Side-chain changes in an antibody Fv modelled against a Luteimonas STAS domain-containing protein

The target was a STAS domain-containing protein from Luteimonas, possibly a single domain of it.

Target sequence: MAVATLDRDLGIEASGALKTALAAHLHAPSVELDAGGVERVHTAGLQVLLAWWQARESAGRQTRWSGCSETLRSAAATLGLATALGLDGLDDTHTHNGEQPS

Starting Fv, numbered sequentially along each chain: VH: EVQLQESGPGLVKPSETLSLTCTVSGDSISNSALNWIRQPPGRALEWMGYINRSGNTFYSLSLRSRITISRDTSKNQYSLRLSSVTAADTAMYYCALERNGRPLKYYWGQGTTVTVSS VL: DIVLTQSPSSLSASVGDRVTITCRASESLSDDEDVDVHWFQQKPGKAPKLLIYLTSRLQSGVPSRFSGSGSGTDFTLTISSLQPEDFATYYCQQTAYVPLTFGQGTKLEIK

Computed backbone of the complex, before any changes:
Amino acid sequence: MAVATLDRDLGIEASGALKTALAAHLHAPSVELDAGGVERVHTAGLQVLLAWWQARESAGRQTRWSGCSETLRSAAATLGLATALGLDGLDDTHTHNGEQPS
Amino acid sequence: EVQLQESGPGLVKPSETLSLTCTVSGDSISNSALNWIRQPPGRALEWMGYINRSGNTFYSLSLRSRITISRDTSKNQYSLRLSSVTAADTAMYYCALERNGRPLKYYWGQGTTVTVSS
Amino acid sequence: DIVLTQSPSSLSASVGDRVTITCRASESLSDDEDVDVHWFQQKPGKAPKLLIYLTSRLQSGVPSRFSGSGSGTDFTLTISSLQPEDFATYYCQQTAYVPLTFGQGTKLEIK
Repeated sequence: MAVATLDRDLGIEASGALKTALAAHLHAPSVELDAGGVERVHTAGLQVLLAWWQARESAGRQTRWSGCSETLRSAAATLGLATALGLDGLDDTHTHNGEQPS
Repeated sequence: EVQLQESGPGLVKPSETLSLTCTVSGDSISNSALNWIRQPPGRALEWMGYINRSGNTFYSLSLRSRITISRDTSKNQYSLRLSSVTAADTAMYYCALERNGRPLKYYWGQGTTVTVSS
Repeated sequence: DIVLTQSPSSLSASVGDRVTITCRASESLSDDEDVDVHWFQQKPGKAPKLLIYLTSRLQSGVPSRFSGSGSGTDFTLTISSLQPEDFATYYCQQTAYVPLTFGQGTKLEIK
């Protein structure tokens, strides 16, 4: 099972690097995403992540979160992408922003 | 807490369609994936098929021509249809739900027995 | 389809014994760590219960005497000190490739 650790910055200028990093794992049977360190998020970064996630889902591949910062969760929720990214009900203790799981 | 309950007719005639429902309580199914798994009496577990949170379905090769799995998010339910049943389809039928998380959240229903007999 | 073959099909052991159950896949599932192989315990008349997921991760509420390991084609479930409540049938499952498949099961009897 492959582990993909996301950079702290998923801003506009980081979208190309994100796309390249995720492409290395596109065909892996199982991937675990660690986004506990994500501190900045732009819509373009979320769209890259969503497209990659959905391509994996259409092929029956397993994609899981091992960590997701409150910054990333909040950005996804604001844009209505939380369900599509498997973030609804993701209640765990590794929230990066120091907030407790609800 | 999340709970699953399988329901449907316990007796189905040969050549007819087996139809089961898995009702989920305690949370919405919009972010969940669901397996249908069966177990003939005294036999091993058999994976039948899976519907992921995006609605994509995947089936075992032996059942692919006869099986349909679907969901209705407004009713918080999943459904299984298995057509053209024979005595070999007599089994305990389980639904098993996976949600992303750490630790992994994985729930089994209690199962429902289906007998295929004239 | 990936065929999972468990060994042994059944065994008897005494309380306190170390028990090892193996699961062999018909083709390699991955050379990476934490392969998509899971272990379930099933007691008579009950639904299965997840013990170990992703080869070696212990599910919440499962005693630490249970452990898992493996990669490629070969996976093991180990009970370090067998207890009376461990009488059950154990199944491995792979979810690396569709269709998902279960092993044929291993029935563990306590002497």

Nothing was measured in the laboratory; all structures and effects on binding are model predictions.

1. The first variant combined heavy R102Y with light A96T and ranked better than the starting design. In CDR-H3, arginine had rested against target S66, whereas tyrosine lay along W65, S66 and G67 and hydrogen-bonded to the backbone of C68. In CDR-L3, threonine firmed up a marginal contact with target P29. Broader packing at either site may have outweighed the loss of heavy N31's packing against target D88. This variant became the template.

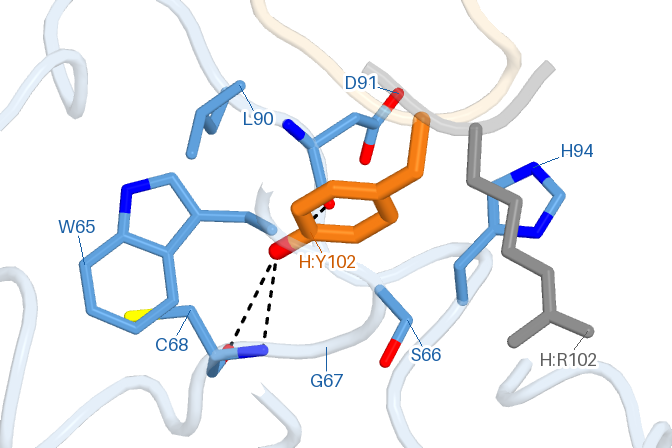
Heavy R102Y beside target W65, S66, G67 and C68, with the old side chain gray, the new one orange and target residues blue. Only one of the repeated predictions is pictured each time, with dashes for its possible hydrogen bonds; some don't hold up in repeat predictions, and the text doesn't count them.

2. Heavy Y50K and R53V, both in CDR-H2, were disfavored by the calculation. Y50 had hydrogen-bonded to target Q62, which lysine only grazed. R53 had lain against target W53 and formed a salt bridge with the helical residue E57; valine, short and uncharged, could reproduce neither interaction. The pose shifted, and heavy S54 no longer packed against target E57.

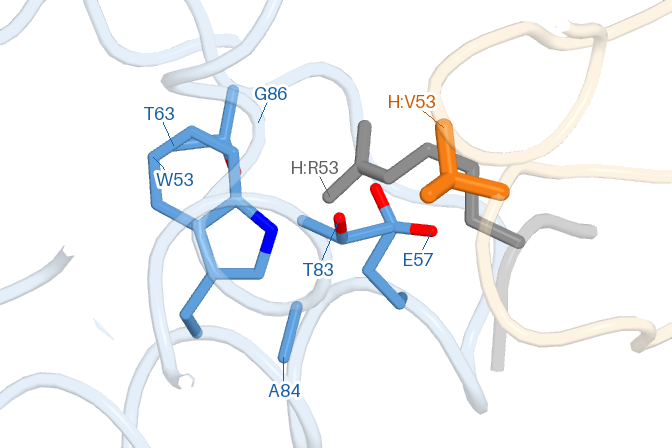
Heavy R53V with target W53, E57 and T83.

3. With heavy R53F and light R57K, the design ranked far worse than the template. The model could not place the Fv reliably, so the new contacts were unknown. Both arginines had formed salt bridges, heavy R53 with target E57 and light R57, in CDR-L2, with target E32. Phenylalanine cannot pair with a carboxylate, and lysine keeps the charge but offers less reach and different hydrogen-bond geometry.

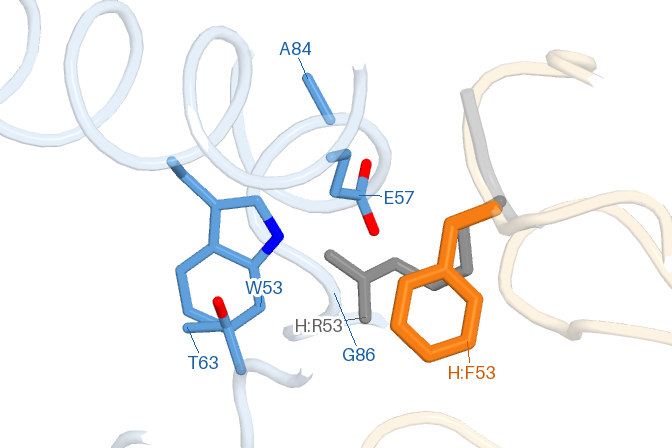
Heavy R53F, laid onto the template's pose, near target W53 and E57.

4. Heavy R53Y together with S54A also ranked far worse, and the pose was again uncertain. Both original residues had engaged target E57, arginine through its charge and serine through a hydrogen bond. Removing the charge and the serine hydroxyl together probably left that glutamate poorly partnered.

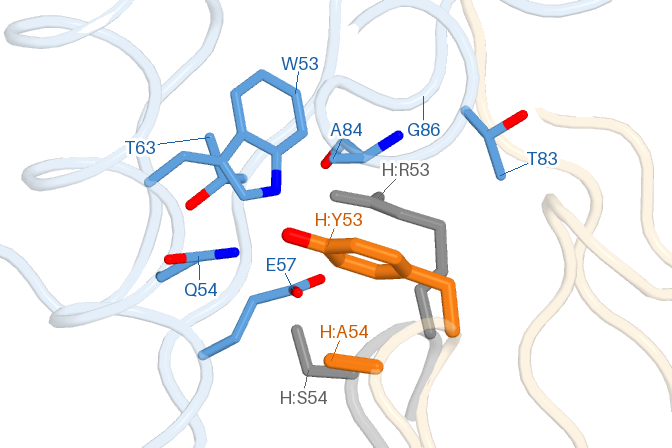
Heavy R53Y and S54A, laid onto the template's pose, near target W53, Q54 and E57.

5. The calculation disfavored heavy Y102Q paired with light D32E. Glutamine only brushed target E32 and S66, giving up the tyrosine's packing along W65 to G67 and its bond to C68. In CDR-L1, the longer glutamate loosened the contact with target M1. New hydrogen bonds from heavy S30 and R53 to target D88 and T63, respectively, apparently did not compensate.

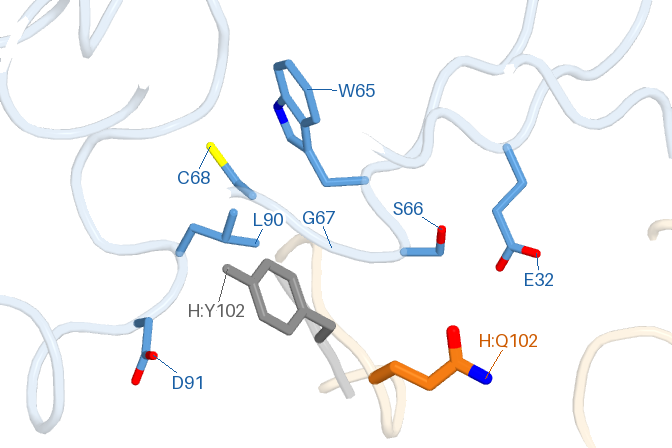
Heavy Y102Q with target E32 and W65 to C68.

6. A variant carrying heavy E98R and light E33D ranked far worse and yielded no dependable pose. E98, in CDR-H3, had formed a salt bridge with target R64, so the change probably replaced attraction with repulsion. Light E33 had hydrogen-bonded to target M1 through its backbone, which aspartate could in principle also do, making the charge reversal the likelier cause.

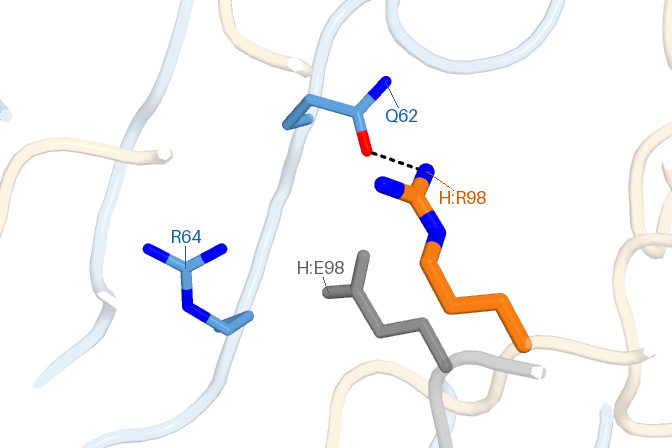
Heavy E98R with target Q62 and R64.

7. Heavy F58D and light D34F were strongly disfavored, with the placement of the Fv left unresolved. The F58 ring in CDR-H2 had covered target A59 and G60, a small, uncharged patch that offers little to a carboxylate. Light D34 had been at the fringe of target M1, and a bulky ring may have been hard to accommodate there.

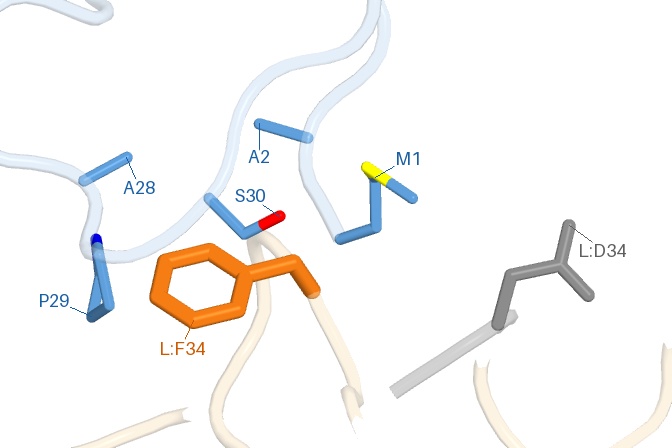
Light D34F, laid onto the template's pose, near target M1, A2, P29 and S30.

8. Changing light S30 and R57, as S30T and R57L, gave a design that ranked worse. Neither new residue kept a stable contact. Serine had scarcely reached target M1, but arginine had paired with target E32, so the lost salt bridge was the more obvious cost. Light D32 and E33 also lost their hold on target M1, and light D36 its hydrogen bond to target S30, although some packing appeared elsewhere.

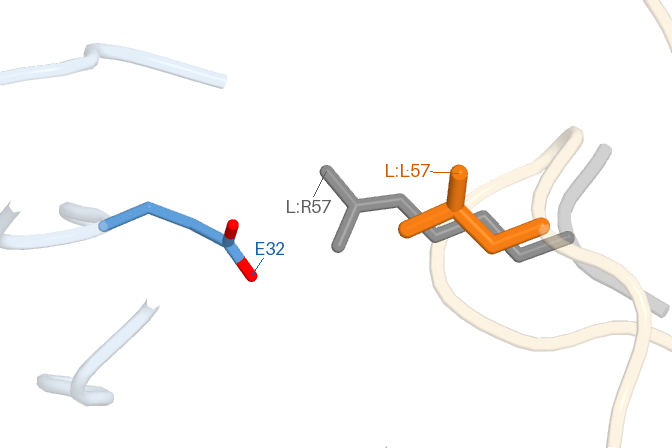
Light R57L with target E32.

9. Heavy N52L with light Y97V ranked far worse, and no trustworthy pose emerged. The N52 amide in CDR-H2 had hydrogen-bonded to the backbone of target E57, which a leucine side chain cannot do. Y97 in CDR-L3 had lain against target P29; aromatic rings pack well with proline, and valine offers much less surface. Either loss could have been responsible.

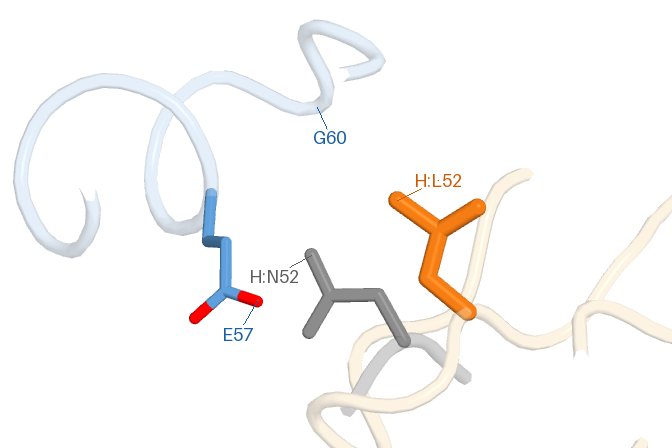
Heavy N52L with target E57 and G60.

10. Heavy N31S and G101N were favored by the calculation. In CDR-H1, asparagine had only skimmed target G86 and D88, while the shorter serine hydrogen-bonded to D88, a natural partner for a hydroxyl. Position 101 in CDR-H3 remained peripheral, lightly touching target W65 and G89. The new bond was a plausible source of the gain, though it was not tested alone. Both changes entered the template.

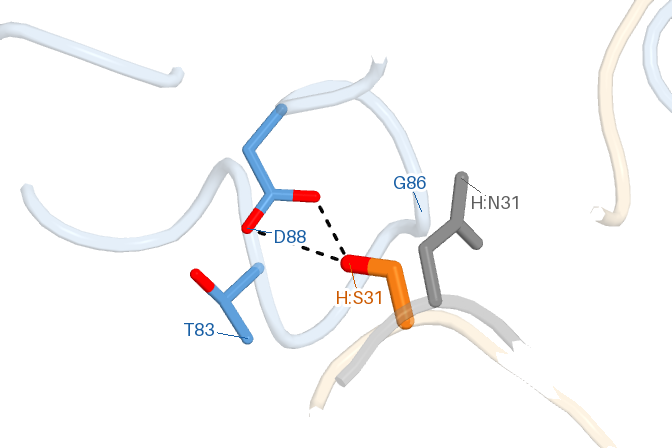
Heavy N31S with target T83, G86 and D88.

11. The combination of heavy A33I, L104I and Y106F with light D34G ranked better and became the template. Isoleucine 104, in CDR-H3, packed against target R64, which leucine had only grazed; arginine's long aliphatic stem suits such a neighbor. Heavy positions 33 and 106 made no lasting contact before or after, and light G34 lost a faint one with target M1, so the contacts did not explain their roles. Elsewhere, heavy R99 gained a salt bridge and a backbone hydrogen bond with target D88, and light L54 reached target R64, while hydrogen bonds to target G60 and S30 and light D32's packing with M1 disappeared.

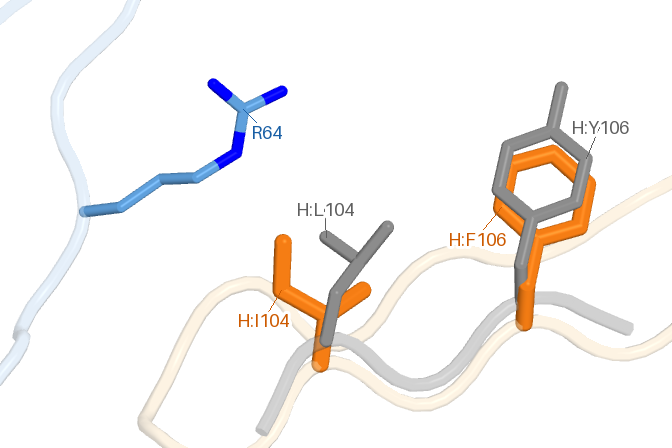
Heavy L104I and Y106F with target R64.

12. Light L54F and Y97E together ranked far worse. Phenylalanine in CDR-L2 kept leucine's contacts with target M1 and R64, but glutamate lost the tyrosine's contact with target P29. Across the interface, heavy Y50, N52 and R53 lost interactions with target Q62, E57 and A84, respectively. As in variant 9, removing the ring beside the proline may have been costly.

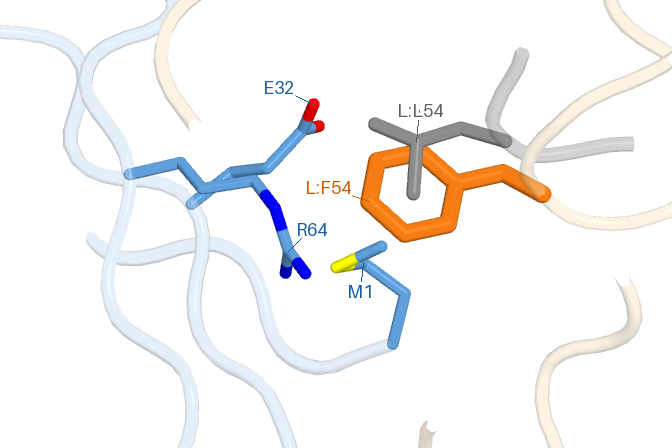
Light L54F with target M1, E32 and R64.

13. The calculation strongly disfavored heavy S54K with I104F. Despite its complementary charge, lysine left target E57 and lay against Q54, while phenylalanine lost isoleucine's contact with target R64. The pose moved, and the salt bridge from heavy E98 to target R64 broke, although new contacts formed elsewhere. Both side chains may have been too large for the original arrangement.

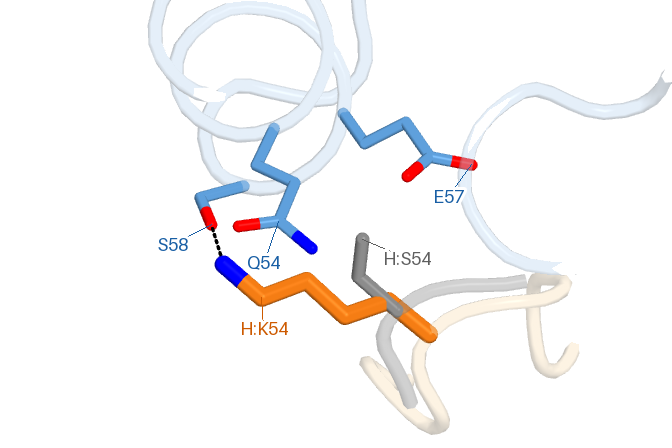
Heavy S54K with target Q54, E57 and S58.

14. Heavy I104S and light V98A ranked worse than the template. Each shortened a nonpolar side chain and weakened its contact, heavy 104 with target R64 and light 98, in CDR-L3, with target G60. A new backbone hydrogen bond between heavy Y102 and target W65 seemingly failed to offset the thinner packing.

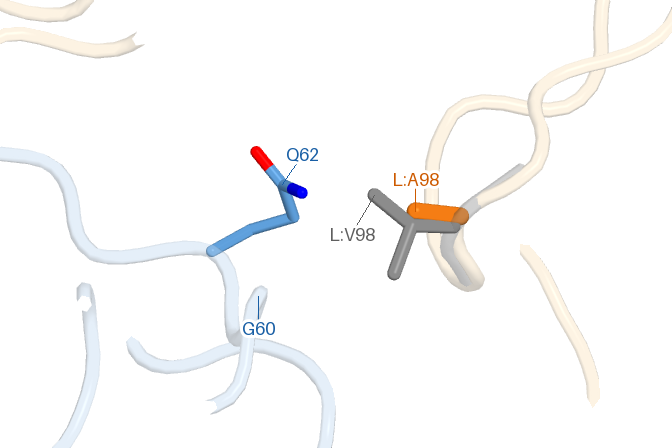
Light V98A with target G60 and Q62.

15. Heavy S54D accompanied by light T95P was disfavored. Aspartate still lay against target E57 but put a like charge where serine had made a hydrogen bond. Proline in CDR-L3 kept only a faint contact with target Q62. Possibly through repulsion, the pose shifted, and heavy E98 and R99 lost their salt bridges to target R64 and D88.

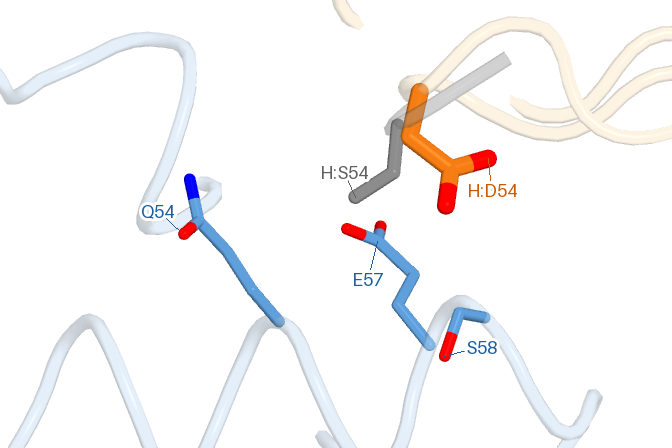
Heavy S54D with target Q54, E57 and S58.

16. Combining heavy Y50N with S54D gave a variant that ranked far worse and could not be positioned with confidence. Asparagine was probably too short to keep the tyrosine's hydrogen bond to target Q62, and aspartate again presumably opposed target E57.

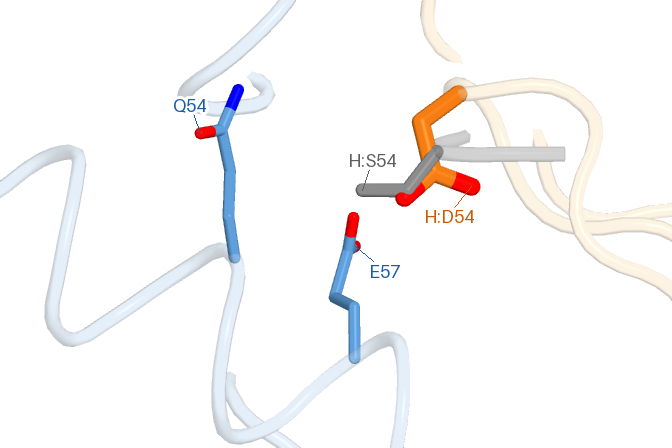
Heavy S54D with target Q54 and E57.

Variant 11 was the best design overall and ranked far better than the start. It carried heavy N31S, A33I, G101N, R102Y, L104I and Y106F, with light D34G and A96T. Its interface was predicted with confidence and included a hydrogen bond from heavy N101 to the backbone of target G86.

Final Fv: VH: EVQLQESGPGLVKPSETLSLTCTVSGDSISSSILNWIRQPPGRALEWMGYINRSGNTFYSLSLRSRITISRDTSKNQYSLRLSSVTAADTAMYYCALERNNYPIKFYWGQGTTVTVSS VL: DIVLTQSPSSLSASVGDRVTITCRASESLSDDEGVDVHWFQQKPGKAPKLLIYLTSRLQSGVPSRFSGSGSGTDFTLTISSLQPEDFATYYCQQTTYVPLTFGQGTKLEIK

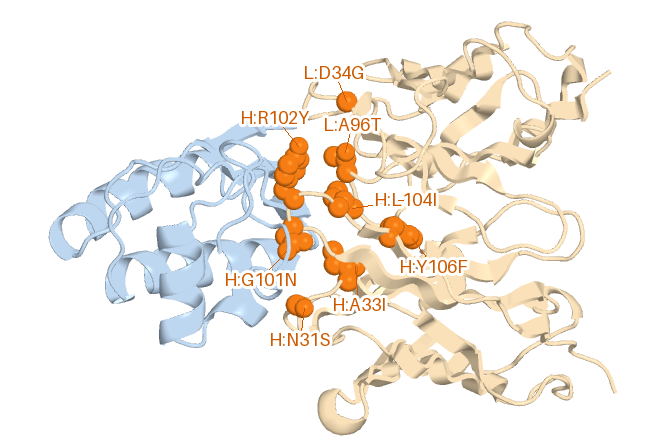
The final complex, with the target pale blue, the Fv pale orange and side chains that differ from the start as orange spheres.

Because changes always came in groups, preferences at single positions remain inferences. The predictions favored matching the target's charges: heavy R53 opposite E57, heavy E98 opposite R64, heavy R99 opposite D88 and light R57 opposite E32. Around these, they favored neutral hydrogen-bonding side chains of suitable length, with heavy N52 and S54 at target E57, heavy S31 at target D88 and heavy Y50 at target Q62.

For packing, the predictions favored aromatic rings at heavy 102 along target W65 and S66, at heavy 58 over target A59 and G60, and at light 97 against target P29. Medium-sized branched side chains suited heavy 104 beside target R64, light 96 beside target P29 and light 98 beside target G60. The calculation disfavored designs that placed like charges next to target E57 or R64, replaced the salt-bridging arginines, removed these rings, or put bulky residues at heavy 54 or 104.